Q: Let's work through a designed binder for an alpha/beta hydrolase from Streptomyces.
Target sequence: MAFFAADHPERVGRLAILEAVIPGLTPSPPFFGPAAVNLKLWQFGFNRLTDLNEELVRGRERLFVGYQFAKKAATPDAIPAYAVDVYVDAIAADPRALRASFEYYRAWDETIAQNEQRSRTRLTLPVLALGGALWSGANAAQTMRLAADDVTGVVLDDCGHYPAEEQPARFVEILEDFLAANR
The binder is a 63-residue miniprotein.
Starting binder sequence: MKYRAVLEGGAIMYVSESGIVIIFDPLNDVPPTVVMEFLSLEDALELFEPYILSIREIDEDEN

In silico complex, binder last:
């Protein structure tokens, strides 16, 4: 992820990152707020549980994944069913995949500490920060500018939290232009 | 792309012959997608090897 590049700066020449938040650096909204904000935040609480979340999701992976896509994309059907199937199948096929996805959130406090340490040395490689207008918007680039010096921001209209799945042709076009640019 | 892999956590990783890595991880809401440019395919695979659950070579006709 973005902080892999910070740990190995001599190995990574460019970074493109979509809809990023940096634990510890990006300002967090209050946990208890309006229902619309709860839609954005509830998963952080649920995913950090140690037992119950995996038991509730096991056997219901399509429901869990489908809800996230339907609510966070630009429209409920913005991501085709076959694309949803790829991600559902990946976590249903191996219980370690589901466990690891929750372990990411269970480690959030450690990630915050790591990112605070990493942010003392700024990324100098070119960064493309892409956001969907209906979710992060310009905040994607603003967040990356907290940790990086050379940030190109792009906001996709009519796009939610999953620009690569929602608008794959536009994503590829932007990415190819970024990767072709002089360093 | 040269290889397609499933990573821990259910992320899908693509690696090009030139060392471009694209990771799709929509279950990790932040960020759902990352692209990194490595020096080579071998350098990229060496760093991600501990996280790979499965990997296969991509046919040129596959999108």
């Amino acid at each position: 992820m973005a902080f892999f590049a910070a740990d190995h700066p001599e190995r990574v020449g460019r970074l493109a990152i979509l809809e990023a938040v940096i634990p510890g650096l990006t300002p967090s909204p209050p946990f208890f707020g309006p229902a619309a904000v709860n839609l954005k935040l509830w998963q952080f609480g649920f995913n950090r549980l140690t037992d119950l979340n995996e038991e509730l999701v096991r056997g219901r992976e399509r429901l869990f994944v489908g809800y996230q896509f339907a609510k966070k994309a630009a429209t409920p059907d913005a991501i085709p069913a076959y694309a949803v199937d790829v991600y559902v199948d990946a976590i249903a096929a191996d219980p370690r995949a589901l466990r690891a996805s929750f372990e990411y959130y269970r480690a959030w406090d450690e990630t915050i500490a790591q990112n605070e340490q990493r942010s003392r040395t700024r990324l100098t490689l070119p960064v493309l920060a892409l956001g969907g207008a209906l979710w992060s918007g310009a905040n994607a680039a603003q967040t990356m500018r907290l940790a990086a010096d050379d940030v190109t921001g792009v906001v996709l209209d009519d796009c939610g939290h999953y620009p690569a799945e929602e608008q794959p042709a536009r994503f590829v076009e932007i990415l190819e232009d970024f990767l072709a640019a002089n360093r | 792309m040269k290889y397609r892999a499933v990573l821990e956590g259910g992320a899908i990783m693509y690696v090009s012959e030139s060392g471009i890595v694209i990771i799709f991880d929509p279950l990790n809401d932040v960020p759902p997608t990352v692209v990194m440019e490595f020096l080579s395919l071998e350098d990229a695979l060496e760093l991600f090897e501990p996280y790979i659950l499965s990997i296969r070579e991509i046919d040129e006709d596959e999108n």
How does this starting design sit on the target?

A: Mostly through its fourth strand. Binder residues T33, V35 and E37 pair backbone to backbone with the target's strand at R14 to L18, and E37 also reaches target R14 and R183 with its charge. Beside that strand, binder M36 and F38 rest on target F4 and V12. The loop before it, P26 to P32, lies over target residues such as F69, Y87, Y104 and H161, with binder D29 forming a salt bridge to target K72. Helix 1 adds D43 and E46, both paired with target R11. Nothing here has been measured in a laboratory: the structures and the effects on binding are both computed by a prediction model.

Q: Start with F38E, on strand 4. Better, worse or tie?

A: Worse, by prediction, so the baseline stays as it is. In the baseline, F38 lies against target F4, R11 and V12. E38 loses all three, touching target G13 and forming a salt bridge with target R183 instead. The salt bridges from binder D43 and E46 to target R11 also disappear. The likely reason is that a charged side chain is a poor substitute for an aromatic one beside F4 and V12.

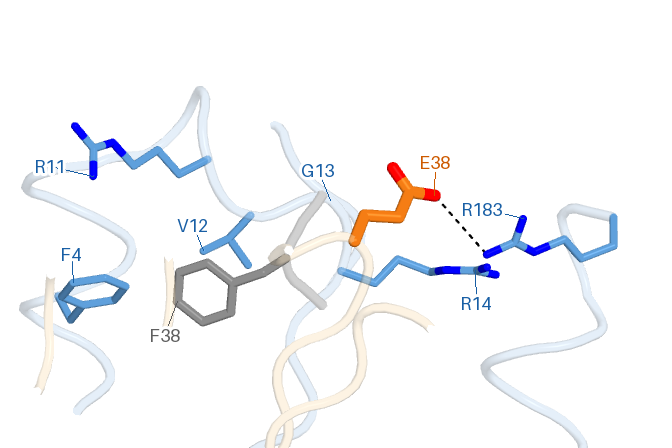
Close-up of F38E, with the old side chain gray, the new one orange, and target residues F4, R11, V12, G13, R14 and R183 blue. Each close-up shows one of several predicted models, with close polar atoms joined by dashes; the text counts only contacts that most of the models share.

Q: Next is V30D, in the loop before strand 4. True or false: it would boost the binder's affinity for the target?

A: False; predicted affinity stays level, and V30 remains in the baseline. V30 covers target V21 and F44, while its backbone hydrogen-bonds to target Y104. D30 keeps that backbone bond and the contact with V21, but gives up F44. Its side chain gains a hydrogen bond to the backbone of V21, which may offset the lost greasy contact.

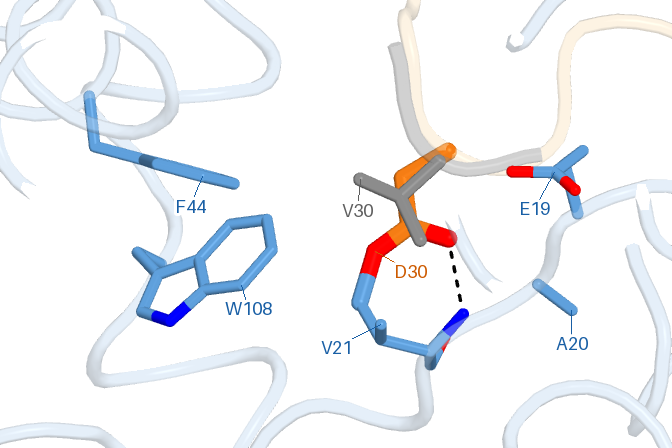
Close-up of V30D, with target residues E19, A20, V21, F44 and W108.

Q: Now a pair, E8L/M36F: one replacement in an early loop, one on strand 4. Is this variant predicted to bind the target more strongly?

A: Yes, it is predicted to bind more strongly, and both replacements join the baseline. Residue 8 only grazes target A100, as E or as L. At position 36, M touches target F4 and V12, whereas F reaches M1, F4, A5, V12 and L15. Binder L39 also gains backbone pairing with target R11, though D43 loses its salt bridge there. The broader aromatic surface at 36 is a plausible source of the gain, but this round doesn't separate the two replacements.

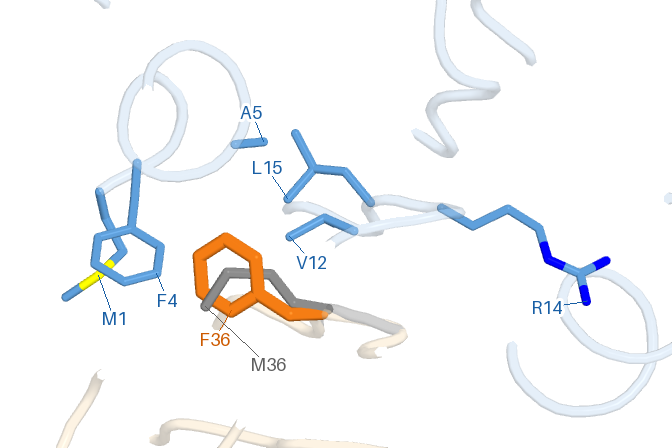
Close-up of M36F, with target residues M1, F4, A5, V12, R14 and L15.

Q: Imagine a binder that differs from this new baseline only by L8Q/E37R. How would its affinity compare?

A: Comparable, according to the prediction, so neither replacement is kept. Q8 still only brushes target A100. On strand 4, E37 has salt bridges to target R14 and R183; R37 loses both and puts like charge near R14. Its backbone pairing with target G13 and R14 survives, and its side chain now hydrogen-bonds to the backbone of target L179 and A181. Those new bonds may make up for the lost charge pairing.

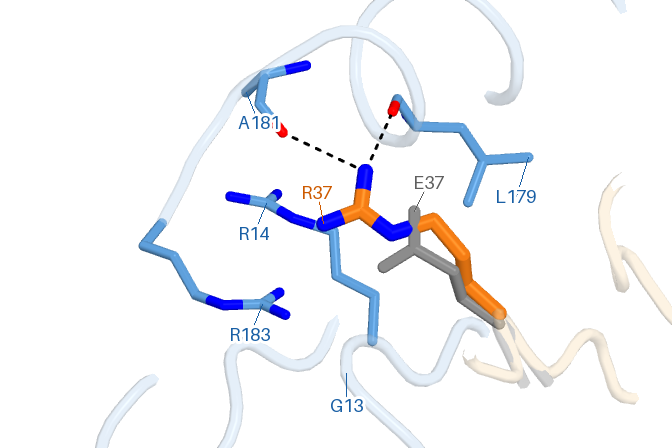
Close-up of E37R, with target residues G13, R14, L179, A181 and R183.

Q: V30D comes round again, this time on the baseline carrying L8 and F36. Is binding diminished?

A: No, predicted binding is undiminished, though not improved either, so V30 stays. Here V30 touches target V21, F44 and W108. D30 keeps only V21, again with a side-chain hydrogen bond to that residue's backbone, and its own backbone still bonds to Y104. As before, the polar contact may compensate for the lost greasy ones.

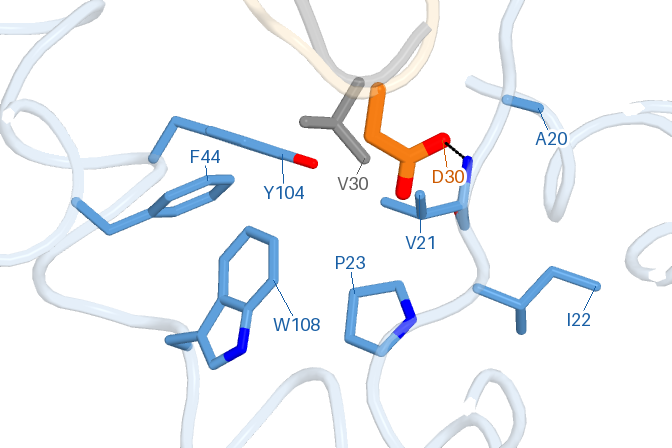
Close-up of V30D on the newer baseline, with target residues A20, V21, I22, P23, F44, Y104 and W108.

Q: Then A11G/F24M, on strands 2 and 3. Better, worse or tie?

A: Better, in the model's prediction, and both replacements enter the baseline. Residue 11 has no lasting contact with the target before or after. F24 sits against target Y87, A164 and F171; M24 meets A164 and E165 instead. Some contacts from binder L27 and N28 are lost as well. The contacts don't explain the gain, and the two replacements can't be told apart.

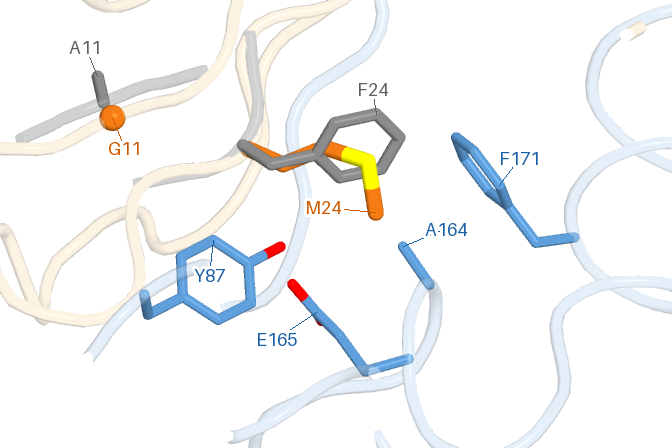
Close-up of F24M and A11G, with target residues Y87, A164, E165 and F171.

Q: L8D puts a negative charge in the early loop. True or false: it would boost affinity?

A: False; affinity is predicted to stay level, and L8 is retained. L8 lightly touches target R96 and A100, while D8 rests on A100 alone. The neighboring G9 loses its backbone pairing with target A97. With so little contact at position 8, a change of side chain probably has little to act on.

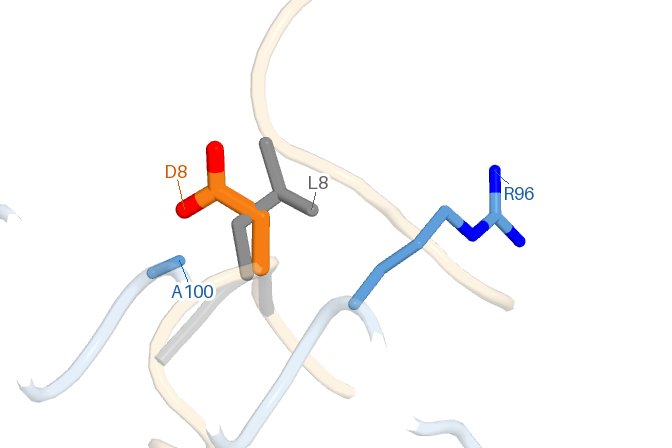
Close-up of L8D, with target residues R96 and A100.

Q: What about L27F/P32S, both in the loop before strand 4? Is this variant predicted to bind more strongly?

A: No, it is predicted to be comparable, so L27 and P32 remain. L27 touches target I91; F27 spreads over F64, V65, I91, L98 and S101, and the backbone bond to Y105 holds. P32 lies against target E19, H161 and Y162. S32 keeps only Y162 among these packing contacts, but gains backbone pairing with L18 and a side-chain hydrogen bond to the backbone of H161. Gains and losses may cancel, though the pair hides what each does alone.

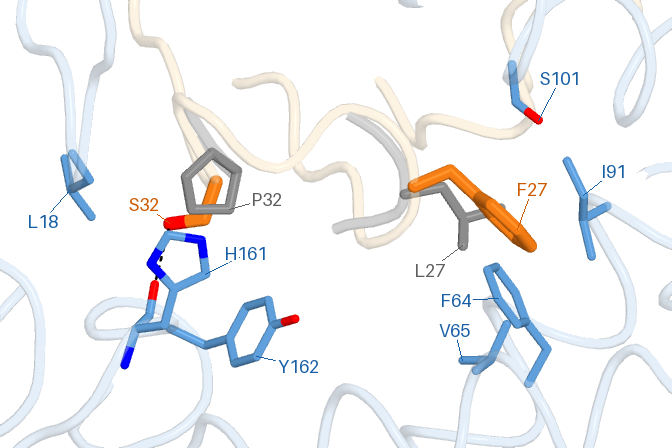
Close-up of L27F and P32S, with target residues L18, F64, V65, I91, S101, H161 and Y162.

Q: Imagine the baseline changed only by P26L/F36L, one in the loop and one on strand 4. How would its affinity compare?

A: Lower than the baseline, by prediction, so both are dropped. L26 touches the same target residues as P26: F69, Y87 and Y162. At 36, F reaches target F4, V12 and L15, but L keeps only V12. The smaller, non-aromatic side chain at 36 may account for the loss, although P26L can't be cleared.

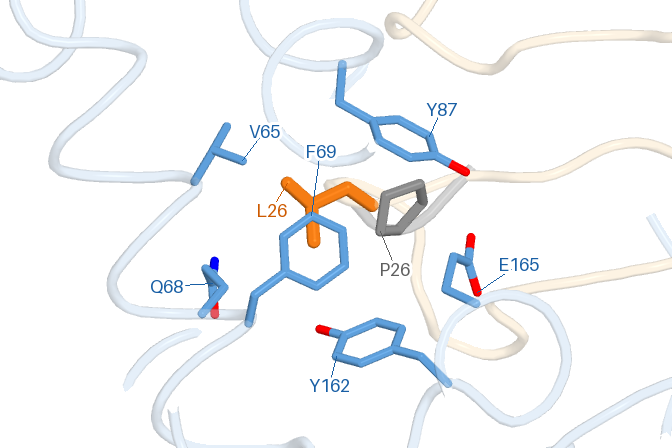
Close-up of P26L, with target residues V65, Q68, F69, Y87, Y162 and E165.

Q: T33I/F36M changes two strand 4 residues. Is binding diminished?

A: Yes, it is predicted to be diminished, and the baseline holds. I33 matches T33 in its contacts, pairing with the backbone of target L18 and touching L18 and A164. M36 keeps F4 and V12 but loses L15. Binder M24 also lets go of target A164 and E165. Losing the aromatic ring at 36 is again a possible cause, not an isolated one.

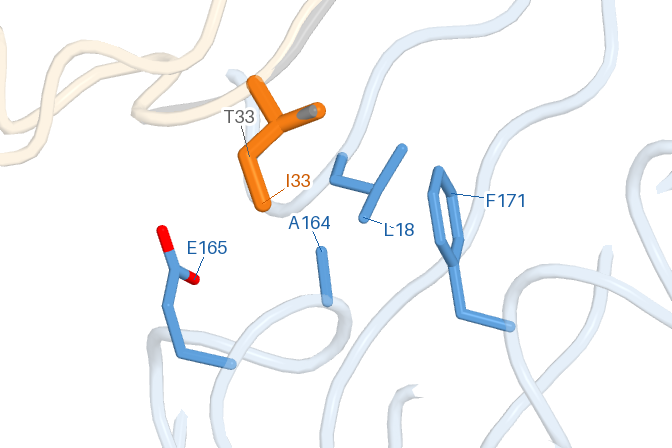
Close-up of T33I, with target residues L18, A164, E165 and F171.

Q: L7R is on strand 1, at the edge of the interface. Better, worse or tie?

A: Worse, the model predicts, so L7 stays. L7 just meets target A97; R7 lightly touches A90, A93 and D94 without a salt bridge. Elsewhere, binder G9 loses its backbone pairing with target A97, I12 loses Y87, and D29 loses a backbone bond to Y105. Swapping a greasy side chain for a long charged one may disturb this edge, but the contacts at position 7 itself say little.

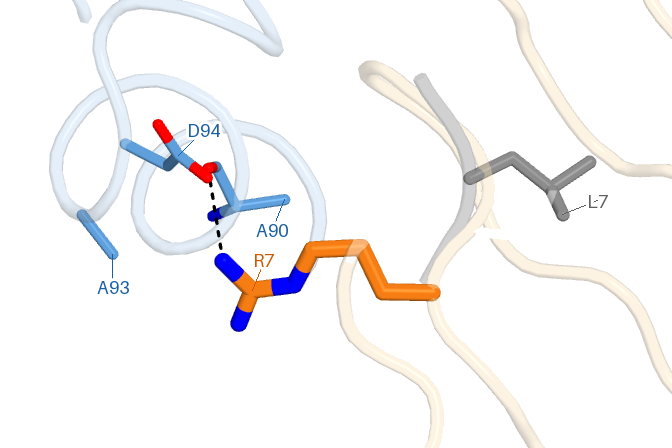
Close-up of L7R, with target residues A90, A93 and D94.

Q: P31A trims the loop just before strand 4. True or false: it would boost affinity?

A: True, predicted affinity goes up, and A31 joins the baseline. P31 rests on target I17 and A20; A31 rests on M1 and I17. Next door, V30 trades its backbone bond to target Y104 for backbone pairing with V21, and V34 gains contact with M1. The smaller side chain may let the loop settle better here, and since this replacement comes alone, the predicted gain belongs to it.

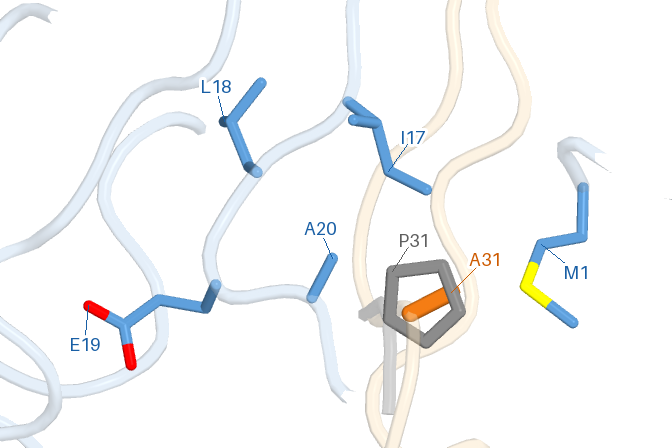
Close-up of P31A, with target residues M1, I17, L18, E19 and A20.

Q: F38Y/L53I makes two modest changes, on strands 4 and 5. Is this variant predicted to bind more strongly?

A: No, it is predicted to bind more weakly, so neither is kept. F38 touches target R11 and V12; Y38 keeps both and adds F4. L53 touches target A97, and I53 adds D94. Binder V34 and F36 lose contact with M1, and L47 loses H8. With both replaced residues gaining contacts, the local picture doesn't explain the drop.

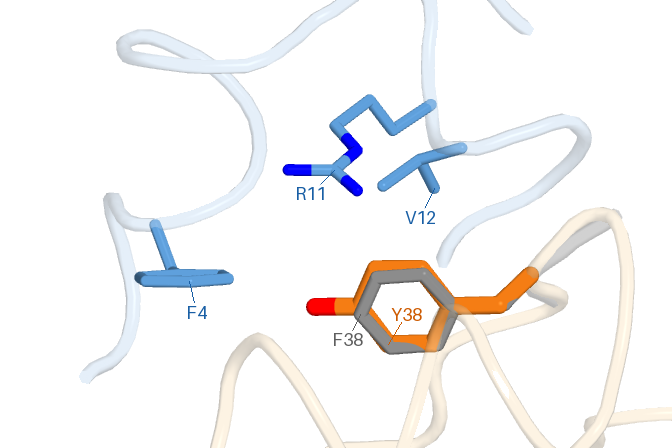
Close-up of F38Y, with target residues F4, R11 and V12.

Q: Imagine the baseline changed only by A31V/V35L, in the loop and on strand 4. How would its affinity compare?

A: Lower, by prediction, and the baseline is unchanged. V31 adds target A20 to the M1 and I17 that A31 already touches. L35 keeps V35's backbone pairing with target A16 and its contacts with A16 and L175, adding L179. Extra contact doesn't help here; the added bulk may fit poorly, at one position or both.

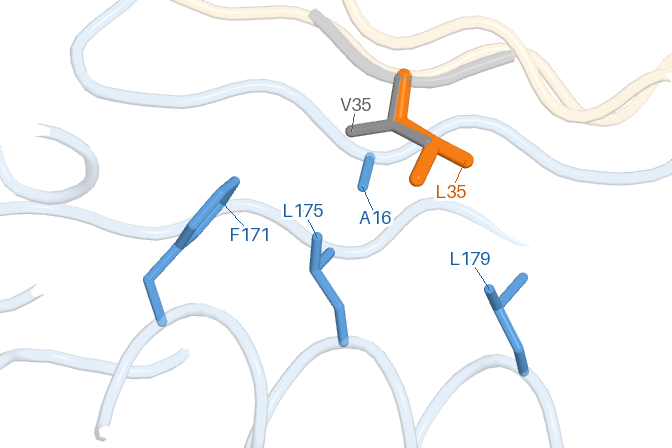
Close-up of V35L, with target residues A16, F171, L175 and L179.

Q: And V34L/E37K, both on strand 4. Is binding diminished?

A: No, predicted binding is undiminished, but it isn't better, so the baseline stands. L34 keeps V34's contacts with target M1 and I17 and adds A2. K37 loses E37's salt bridge with R14 but keeps the backbone pairing with G13 and R14, and its side chain hydrogen-bonds to the backbone of L179. That bond may offset the lost charge pairing.

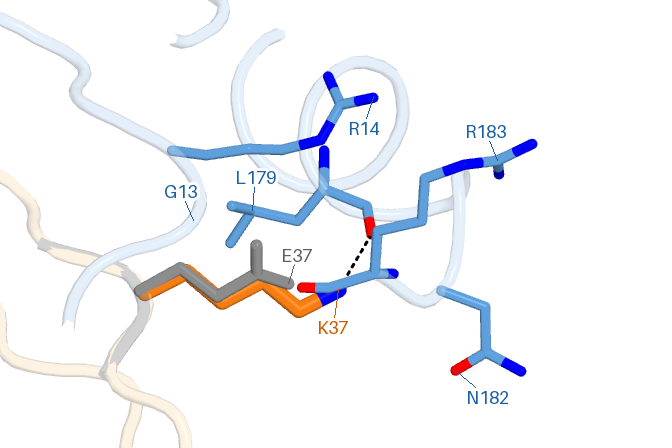
Close-up of E37K, with target residues G13, R14, L179, N182 and R183.

Q: So which design is the overall best?

A: It is the baseline carrying E8L, A11G, F24M, P31A and M36F, predicted to bind far better than the starting design.
Final binder sequence: MKYRAVLLGGGIMYVSESGIVIIMDPLNDVAPTVVFEFLSLEDALELFEPYILSIREIDEDEN

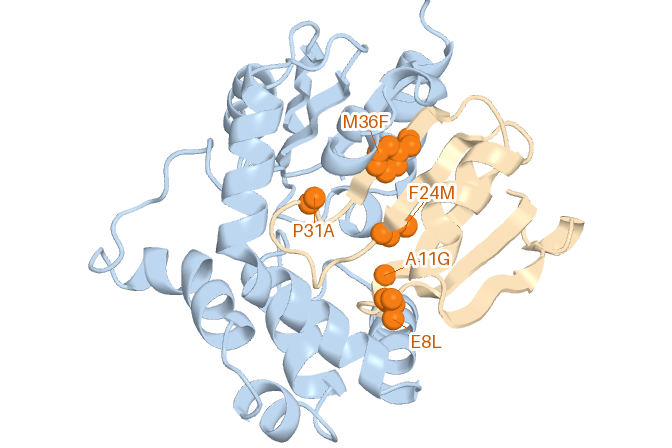
The whole final complex, with the target pale blue, the binder pale orange, and the side chains that differ from the start as orange spheres.

Q: What does this target want from a binder, then?

A: The predictions favor a strand whose backbone pairs with the target from R11 to L18, as binder residues 33, 35, 37 and 39 do. Between those, position 36 seems to want a phenylalanine over target F4, V12 and L15: L and M both come out worse there, though always with a second replacement. Position 38 favors F; E is worse alone, and Y is worse alongside L53I.

In the loop, position 31 favors a small alanine over proline, and valine fares worse in a pair. Position 30 accepts V or D, as long as target V21 stays engaged. D29 keeps its salt bridge with target K72 in the final design, but its replacement is never tested. Position 37 tolerates E, R or K, with R and K tried only in pairs, so its charge looks less critical than its backbone pairing. Position 8 is permissive, and M24 is a reasonable choice whose benefit isn't separated from G11.

What to avoid is a charge in place of F38, arginine at position 7, and the assumption that more contacts mean tighter predicted binding. A31V/V35L and F38Y/L53I both add contacts at the replaced residues, and both are predicted to be worse.